The target is a DUF1653 domain-containing protein from Eubacteriales, or possibly one domain of it. The site covers a patch of strands bearing aromatic and basic side chains, the edge of a helix, and neighboring loops, one of them rich in acidic residues.

Target sequence: MREVVVNRLYRHFKGNFYYVKDVAQHTETGEMMVVYQAMYGGYGTFVRPVDMFLEEVDPEREDNVTGQKYRFELYEK

The binder is an antibody Fv, which starts as: VH: QVQLVQSGAEVKKPGASVKVSCKAFGYTFTEHRMHWVRQAPGQGLEWVGWINPKKDITRYAQKFQGRVTMTRDTSISTAYMELSRLRSDDTAVYYCARLPDNVPNTVLAYWGQGTMVTVSS VL: DIQMTQSPSSVSASVGDRVTIACQASQSVDDDLNWYQQRPGKAPQLLIYKADNLESGVPSRFSGSGSGTDFTLTINSLQPEDFATYYCQQSEYIPRTFGGGTKLEIK

In silico complex, binder last:
Amino acid sequence: MREVVVNRLYRHFKGNFYYVKDVAQHTETGEMMVVYQAMYGGYGTFVRPVDMFLEEVDPEREDNVTGQKYRFELYEK
Amino acid sequence: QVQLVQSGAEVKKPGASVKVSCKAFGYTFTEHRMHWVRQAPGQGLEWVGWINPKKDITRYAQKFQGRVTMTRDTSISTAYMELSRLRSDDTAVYYCARLPDNVPNTVLAYWGQGTMVTVSS
Amino acid sequence: DIQMTQSPSSVSASVGDRVTIACQASQSVDDDLNWYQQRPGKAPQLLIYKADNLESGVPSRFSGSGSGTDFTLTINSLQPEDFATYYCQQSEYIPRTFGGGTKLEIK
């Protein structure tokens, strides 16, 4: 099972890059959240549950332009 | 111009099946997925699924899994959606729809005129 | 599934008014939020894609804003042809889900 690697760049399956800043606990729900920032446009910062961040994506989606297995893949280059 | 032309209205009884067609014009039918979206009277829109006409691959929303079948006939550029074991809450307008040629986002830019399916006991 | 909550469910306004419509997603959809206009008896038509980009041919009085979970459609200087139902739709997750709609009625 993959774990979130903080302070690293991830590629979204639609081709855009996001920087993972942290993993934090939501105080109201107890849920672990990935804190990540878009590396394009207005450079927005978002949160998403860890399990949703790490999930697989259907390779047959029209918008899976990278062909990658995961919604967000750790960028190694 | 891209145009999607759907079959006419259907009236069905509960337990029956309905098959709606969507004929595509103005583009290479096999190069784009065909999506299906429905709208109950006075209600919002609900995505049903899509078919990849080239590969004959389908994806369905979980809610419809096991009851919907999407097919196509590439020789006449036509997609089909069949919904079985109909219930009254399947009464809706069913639309076929397609993404734009350049897809920076997953928007549904081209829509058929809709097909009213009425399920009444 | 990602739940999309629109508010208000309906609004009455006069020609020339500014109208705002809100859409909230149950989880972040980043900026993958679209807006559609549907006139009675017609198929939906795309207005705005990716939160704030106007579709070709859409009047500049329409604008979108927001990201993550909270989004807004704004119509500046409402025109008679703008009476319709407006839907938001997220495209980040499958199934693609729509808001419940906002019916705009012109006084």

Numbering runs sequentially along each chain. Binder residues are marked heavy or light, and all others belong to the target. Every structure and every effect on binding here is computed, not measured.

At the outset, the heavy chain sits against the acidic loop, around Asp58, Glu60, Glu62 and Asp63. The light chain faces Lys14, Arg48, Arg61, Arg71 and nearby aromatics.

Swap in glutamate in place of light Asp31, in CDR-L1, and the variant is predicted to bind much like the starting design. The aspartate only grazes Tyr40, while the longer glutamate rests against it. The extra reach brings no evident benefit, so the starting design remains the current lead.

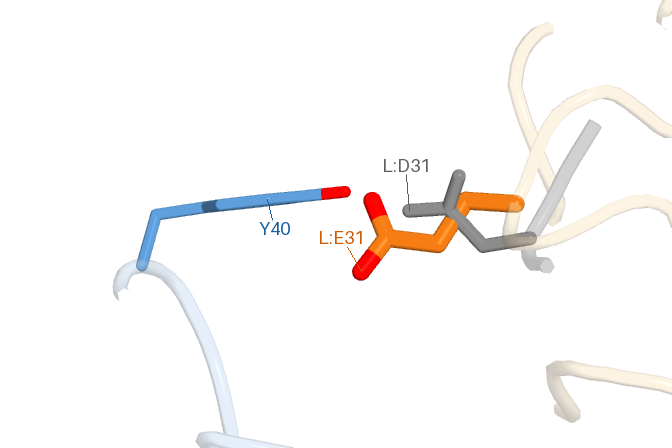
Glutamate (orange) in place of light Asp31 (gray), with target Tyr40 (blue). The close-ups each come from a single predicted structure, whose polar contacts are dashed; some don't hold up in repeat predictions, and the text doesn't count them.

The variant with histidine in place of heavy Arg33, in CDR-H1, shows improved predicted binding. The arginine forms a salt bridge with Glu60, hydrogen-bonds to its backbone and leans on Glu62. Histidine gives up Glu60 but stays against Glu62 and adds a backbone hydrogen bond to it, while heavy His35 loses its packing there. Perhaps the compact ring lets the loop settle better, with heavy Lys55 already pairing with Glu60. This becomes the current lead.

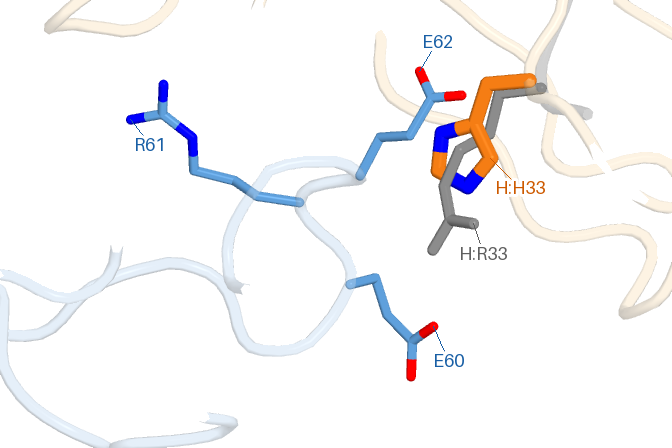
Histidine in place of heavy Arg33, with target Glu60, Arg61 and Glu62.

The computed effect of arginine in place of light Asp31 is detrimental. In the current lead, the aspartate both touches Tyr40 and hydrogen-bonds to it, and arginine keeps only the packing. The lost bond may explain the drop, as may a positive charge brought toward a basic surface. Aspartate stays.

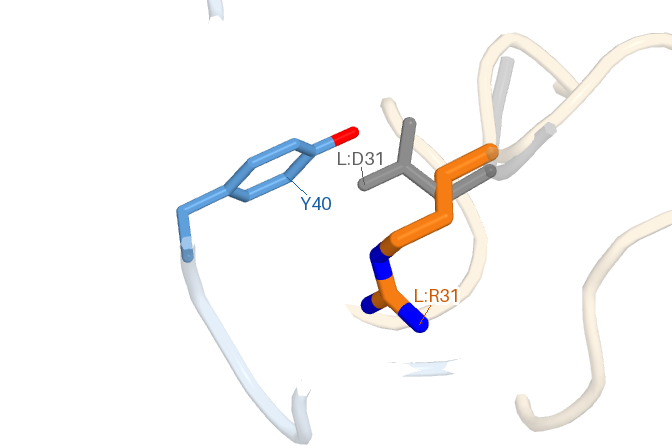
Arginine in place of light Asp31, beside target Tyr40.

Threonine in place of light Ser91, in CDR-L3, renders the modelled binder less sticky toward the target. Both residues make the same backbone hydrogen bonds to Lys14 and Arg61, so the contacts don't explain the loss. The added methyl may crowd the loop, and serine is kept.

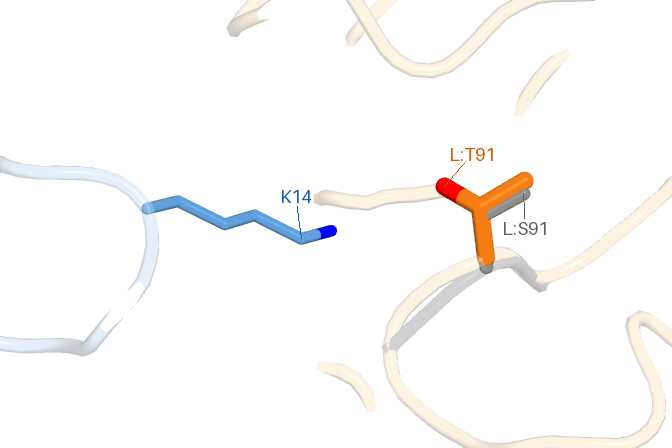
Threonine in place of light Ser91, near target Lys14.

With serine in place of light Asp30, in CDR-L1, the interface is expected to become far weaker. The aspartate forms a salt bridge with Arg48, hydrogen-bonds to Tyr18 and Tyr36, and lies against Tyr18 and Phe46. The serine variant cannot be placed reliably on the target and is dropped. A short, neutral hydroxyl is presumably no substitute for a carboxylate that serves both the arginine and the tyrosines.

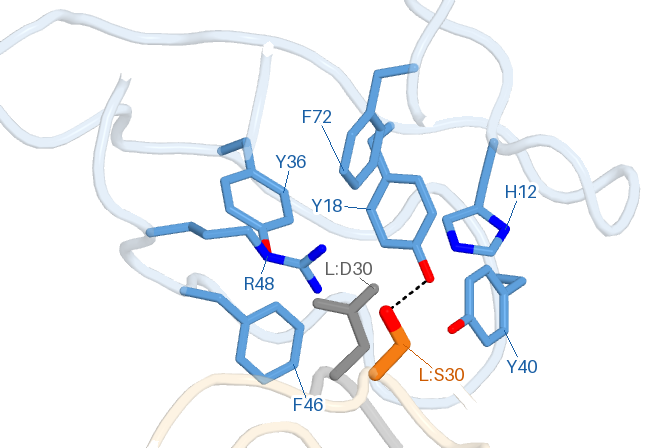
Serine in place of light Asp30, among target residues including Tyr18, Tyr36, Phe46 and Arg48.

When isoleucine goes in place of light Val29, predicted binding stays about the same. This CDR-L1 valine has no consistent contact with the target, and isoleucine merely brushes Arg48. That seems too little to matter, and the current lead stands.

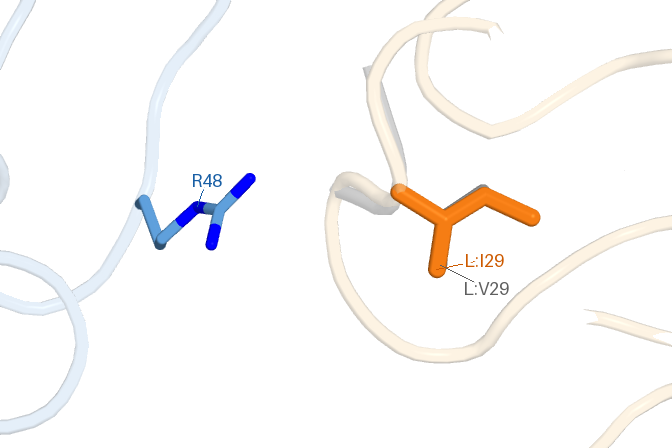
Isoleucine in place of light Val29, near target Arg48.

Put glutamate in place of light Gln27, also in CDR-L1, and the variant ends up computed to bind about as well as the current lead. Either side chain lies against Pro49 and Met52. These nonpolar partners probably respond to shape, which hardly changes, and offer the new charge nothing to pair with. Glutamine remains.

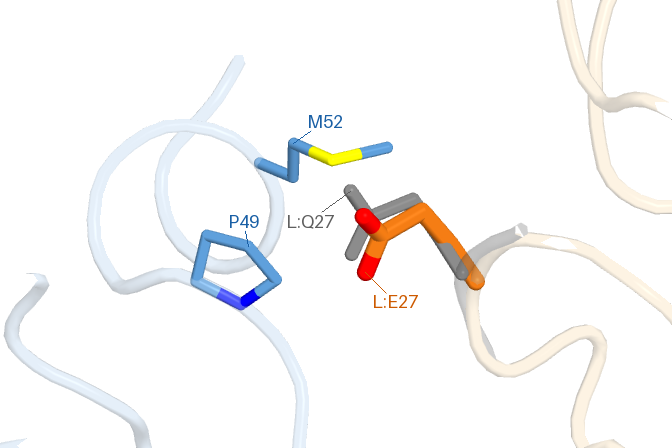
Glutamate in place of light Gln27, with target Pro49 and Met52.

The variant with asparagine in place of light Glu92, in CDR-L3, shows sharply reduced predicted binding. The glutamate forms salt bridges with Arg48 and Arg71, hydrogen-bonds to His12 and nestles against His12 and Arg48, while its backbone bonds to Arg61 and Arg71. With asparagine, no trustworthy arrangement of the complex emerges. Being shorter and uncharged, it likely cannot hold this basic cluster, so glutamate stays.

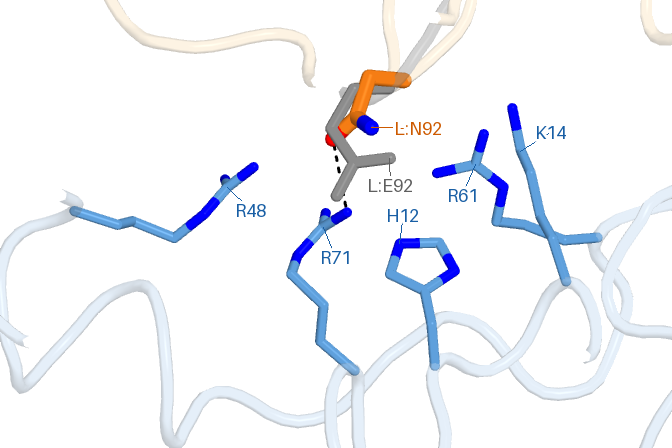
Asparagine in place of light Glu92, with target His12, Lys14, Arg48, Arg61 and Arg71.

The modelled effect of leucine in place of heavy Lys55, in CDR-H2, is severely detrimental. The lysine makes a salt bridge with Glu60, which leucine cannot do, and the variant's position on the target becomes uncertain. That pairing may matter all the more now that heavy Arg33 is gone. The lysine is retained.

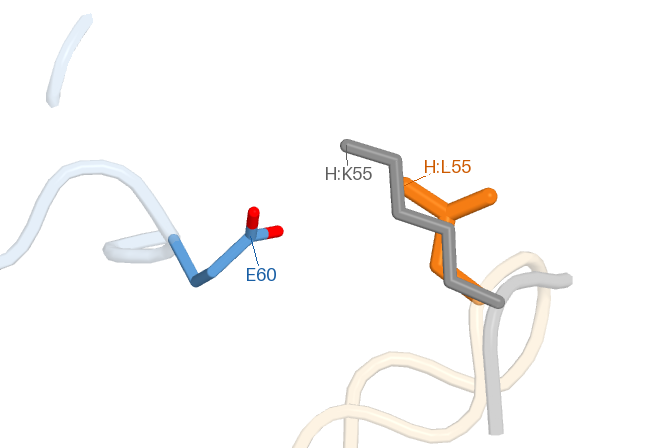
Leucine in place of heavy Lys55, laid onto the earlier design's pose beside target Glu60.

Histidine in place of light Tyr93, in CDR-L3, loosens the binder's predicted grip. The tyrosine hydrogen-bonds to Arg48 and fits against Arg48, Met52 and Arg71. Histidine only skims these residues, along with Glu55 and Arg61. Its smaller ring apparently neither fills the space nor reaches as far as the hydroxyl, and the swap is set aside.

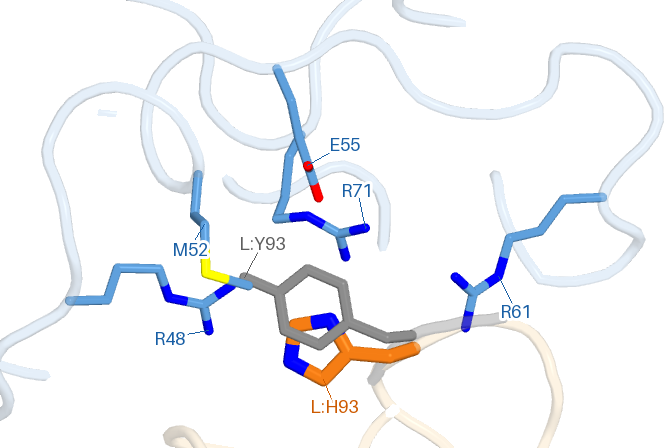
Histidine in place of light Tyr93, with target Arg48, Met52, Glu55, Arg61 and Arg71.

With tryptophan in place of light Asp32, in CDR-L1, the interface is predicted to become weaker. Both side chains lie against Lys14, but only aspartate forms a salt bridge with it. Aromatic bulk seems a poor trade for the complementary charge, so aspartate is kept.

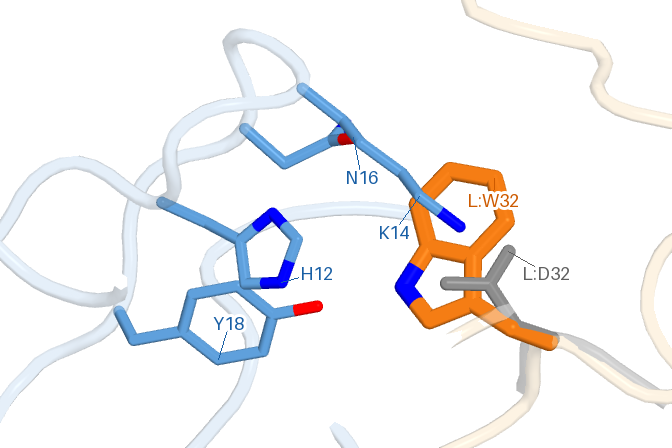
Tryptophan in place of light Asp32, with target His12, Lys14, Asn16 and Tyr18.

When serine goes in place of heavy Thr106, in CDR-H3, contact with the target is expected to strengthen. In the current lead the threonine rests on Lys14, whereas serine sits against Asp63 and hydrogen-bonds to it. Nearby, heavy Val103 gains packing against Glu62 and Asp63, and heavy Pro104 against Val65. Removing the methyl plausibly lets CDR-H3 lie closer along the acidic loop. This variant, still carrying heavy His33, becomes the current lead.

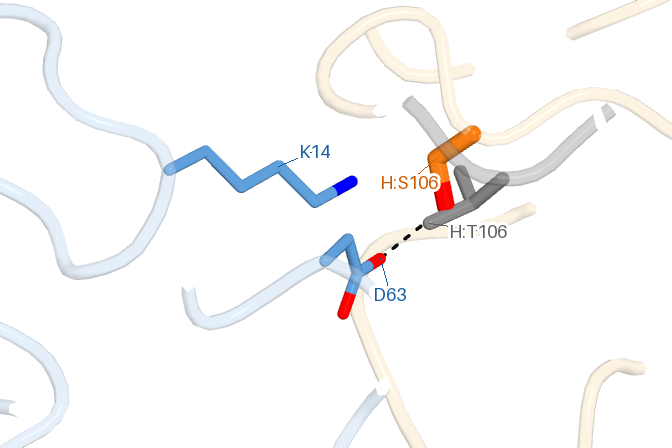
Serine in place of heavy Thr106, with target Lys14 and Asp63.

Swap in arginine in place of light Asp30 and the prediction is a far weaker binder. The aspartate in the current lead pairs with Arg48 and hydrogen-bonds to Tyr36, while the arginine variant finds no dependable binding mode. Repulsion from Arg48 may contribute, but neutral serine also fares very badly, so the missing carboxylate is the likelier common cause. Aspartate stays.

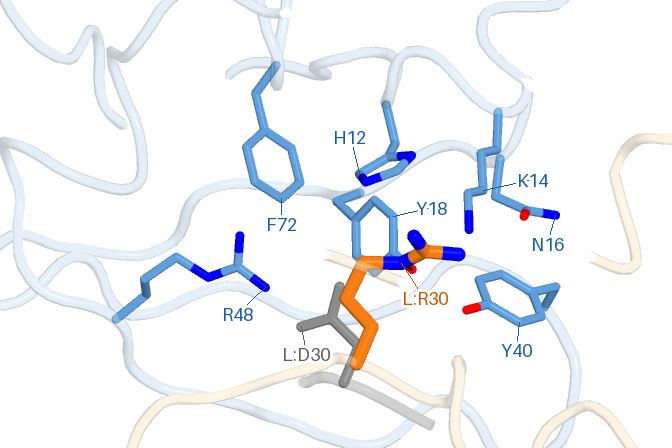
Arginine in place of light Asp30, among target residues including His12, Tyr18, Tyr40 and Arg48.

The variant with arginine in place of heavy His33, restoring the starting residue, shows reduced computed binding. Arginine regains its salt bridge to Glu60 and its hydrogen bond to that residue's backbone, but the backbone bond to Glu62 goes. The preference for histidine thus holds with either threonine or serine at heavy position 106, and histidine is kept.

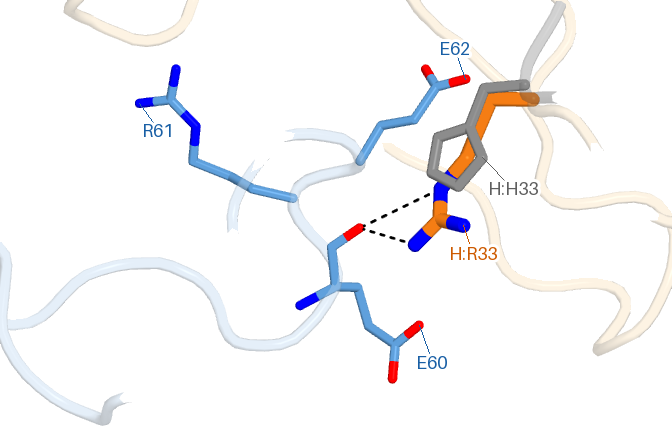
Arginine in place of heavy His33, with target Glu60, Arg61 and Glu62.

The predicted effect of glutamate in place of light Ile94, in CDR-L3, is favorable. Isoleucine simply lies against Arg61, and glutamate preserves that contact while adding a salt bridge, which apparently outweighs its closeness to the like-charged Asp58. Meanwhile, heavy His32 gains a hydrogen bond to Glu62 as heavy His35 loses its own. The swap joins the current lead.

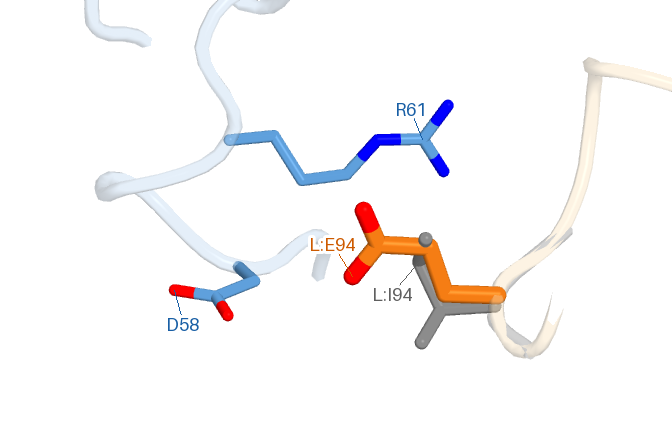
Glutamate in place of light Ile94, with target Asp58 and Arg61.

The best design overall therefore carries histidine in place of heavy Arg33, serine in place of heavy Thr106 and glutamate in place of light Ile94. It is predicted to bind far better than the start, and its interface is modelled with confidence.

Final sequence: VH: QVQLVQSGAEVKKPGASVKVSCKAFGYTFTEHHMHWVRQAPGQGLEWVGWINPKKDITRYAQKFQGRVTMTRDTSISTAYMELSRLRSDDTAVYYCARLPDNVPNSVLAYWGQGTMVTVSS VL: DIQMTQSPSSVSASVGDRVTIACQASQSVDDDLNWYQQRPGKAPQLLIYKADNLESGVPSRFSGSGSGTDFTLTINSLQPEDFATYYCQQSEYEPRTFGGGTKLEIK

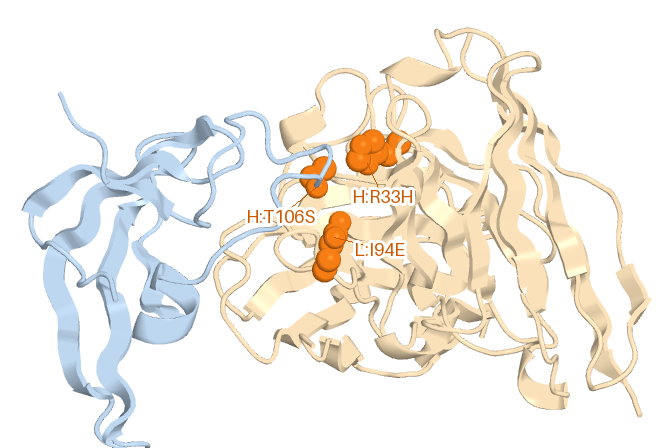
The whole final complex, with the target pale blue, the binder pale orange and the side chains that differ from the start as orange spheres.

The predictions favor a binder that answers each charged region of this site. On the light chain, that means carboxylates facing the basic residues: light Asp30 for Arg48 and the neighboring tyrosines, light Glu92 for Arg48, Arg71 and His12, light Asp32 for Lys14, and light Glu94 for Arg61. They also favor the long, hydroxyl-tipped ring of light Tyr93. Along the acidic loop, they favor a positive charge at heavy Lys55 for Glu60, and compact polar residues elsewhere, with heavy His33 against Glu62 and heavy Ser106 against Asp63.

The largest predicted losses follow replacement of light Asp30, light Glu92 or heavy Lys55, so those charges are best preserved. The predictions also argue against arginine at light 31 or heavy 33, threonine at light 91 or heavy 106, tryptophan at light 32 and histidine at light 93. Conservative swaps at light 27, 29 and 31 appear tolerated, but bring no computed gain.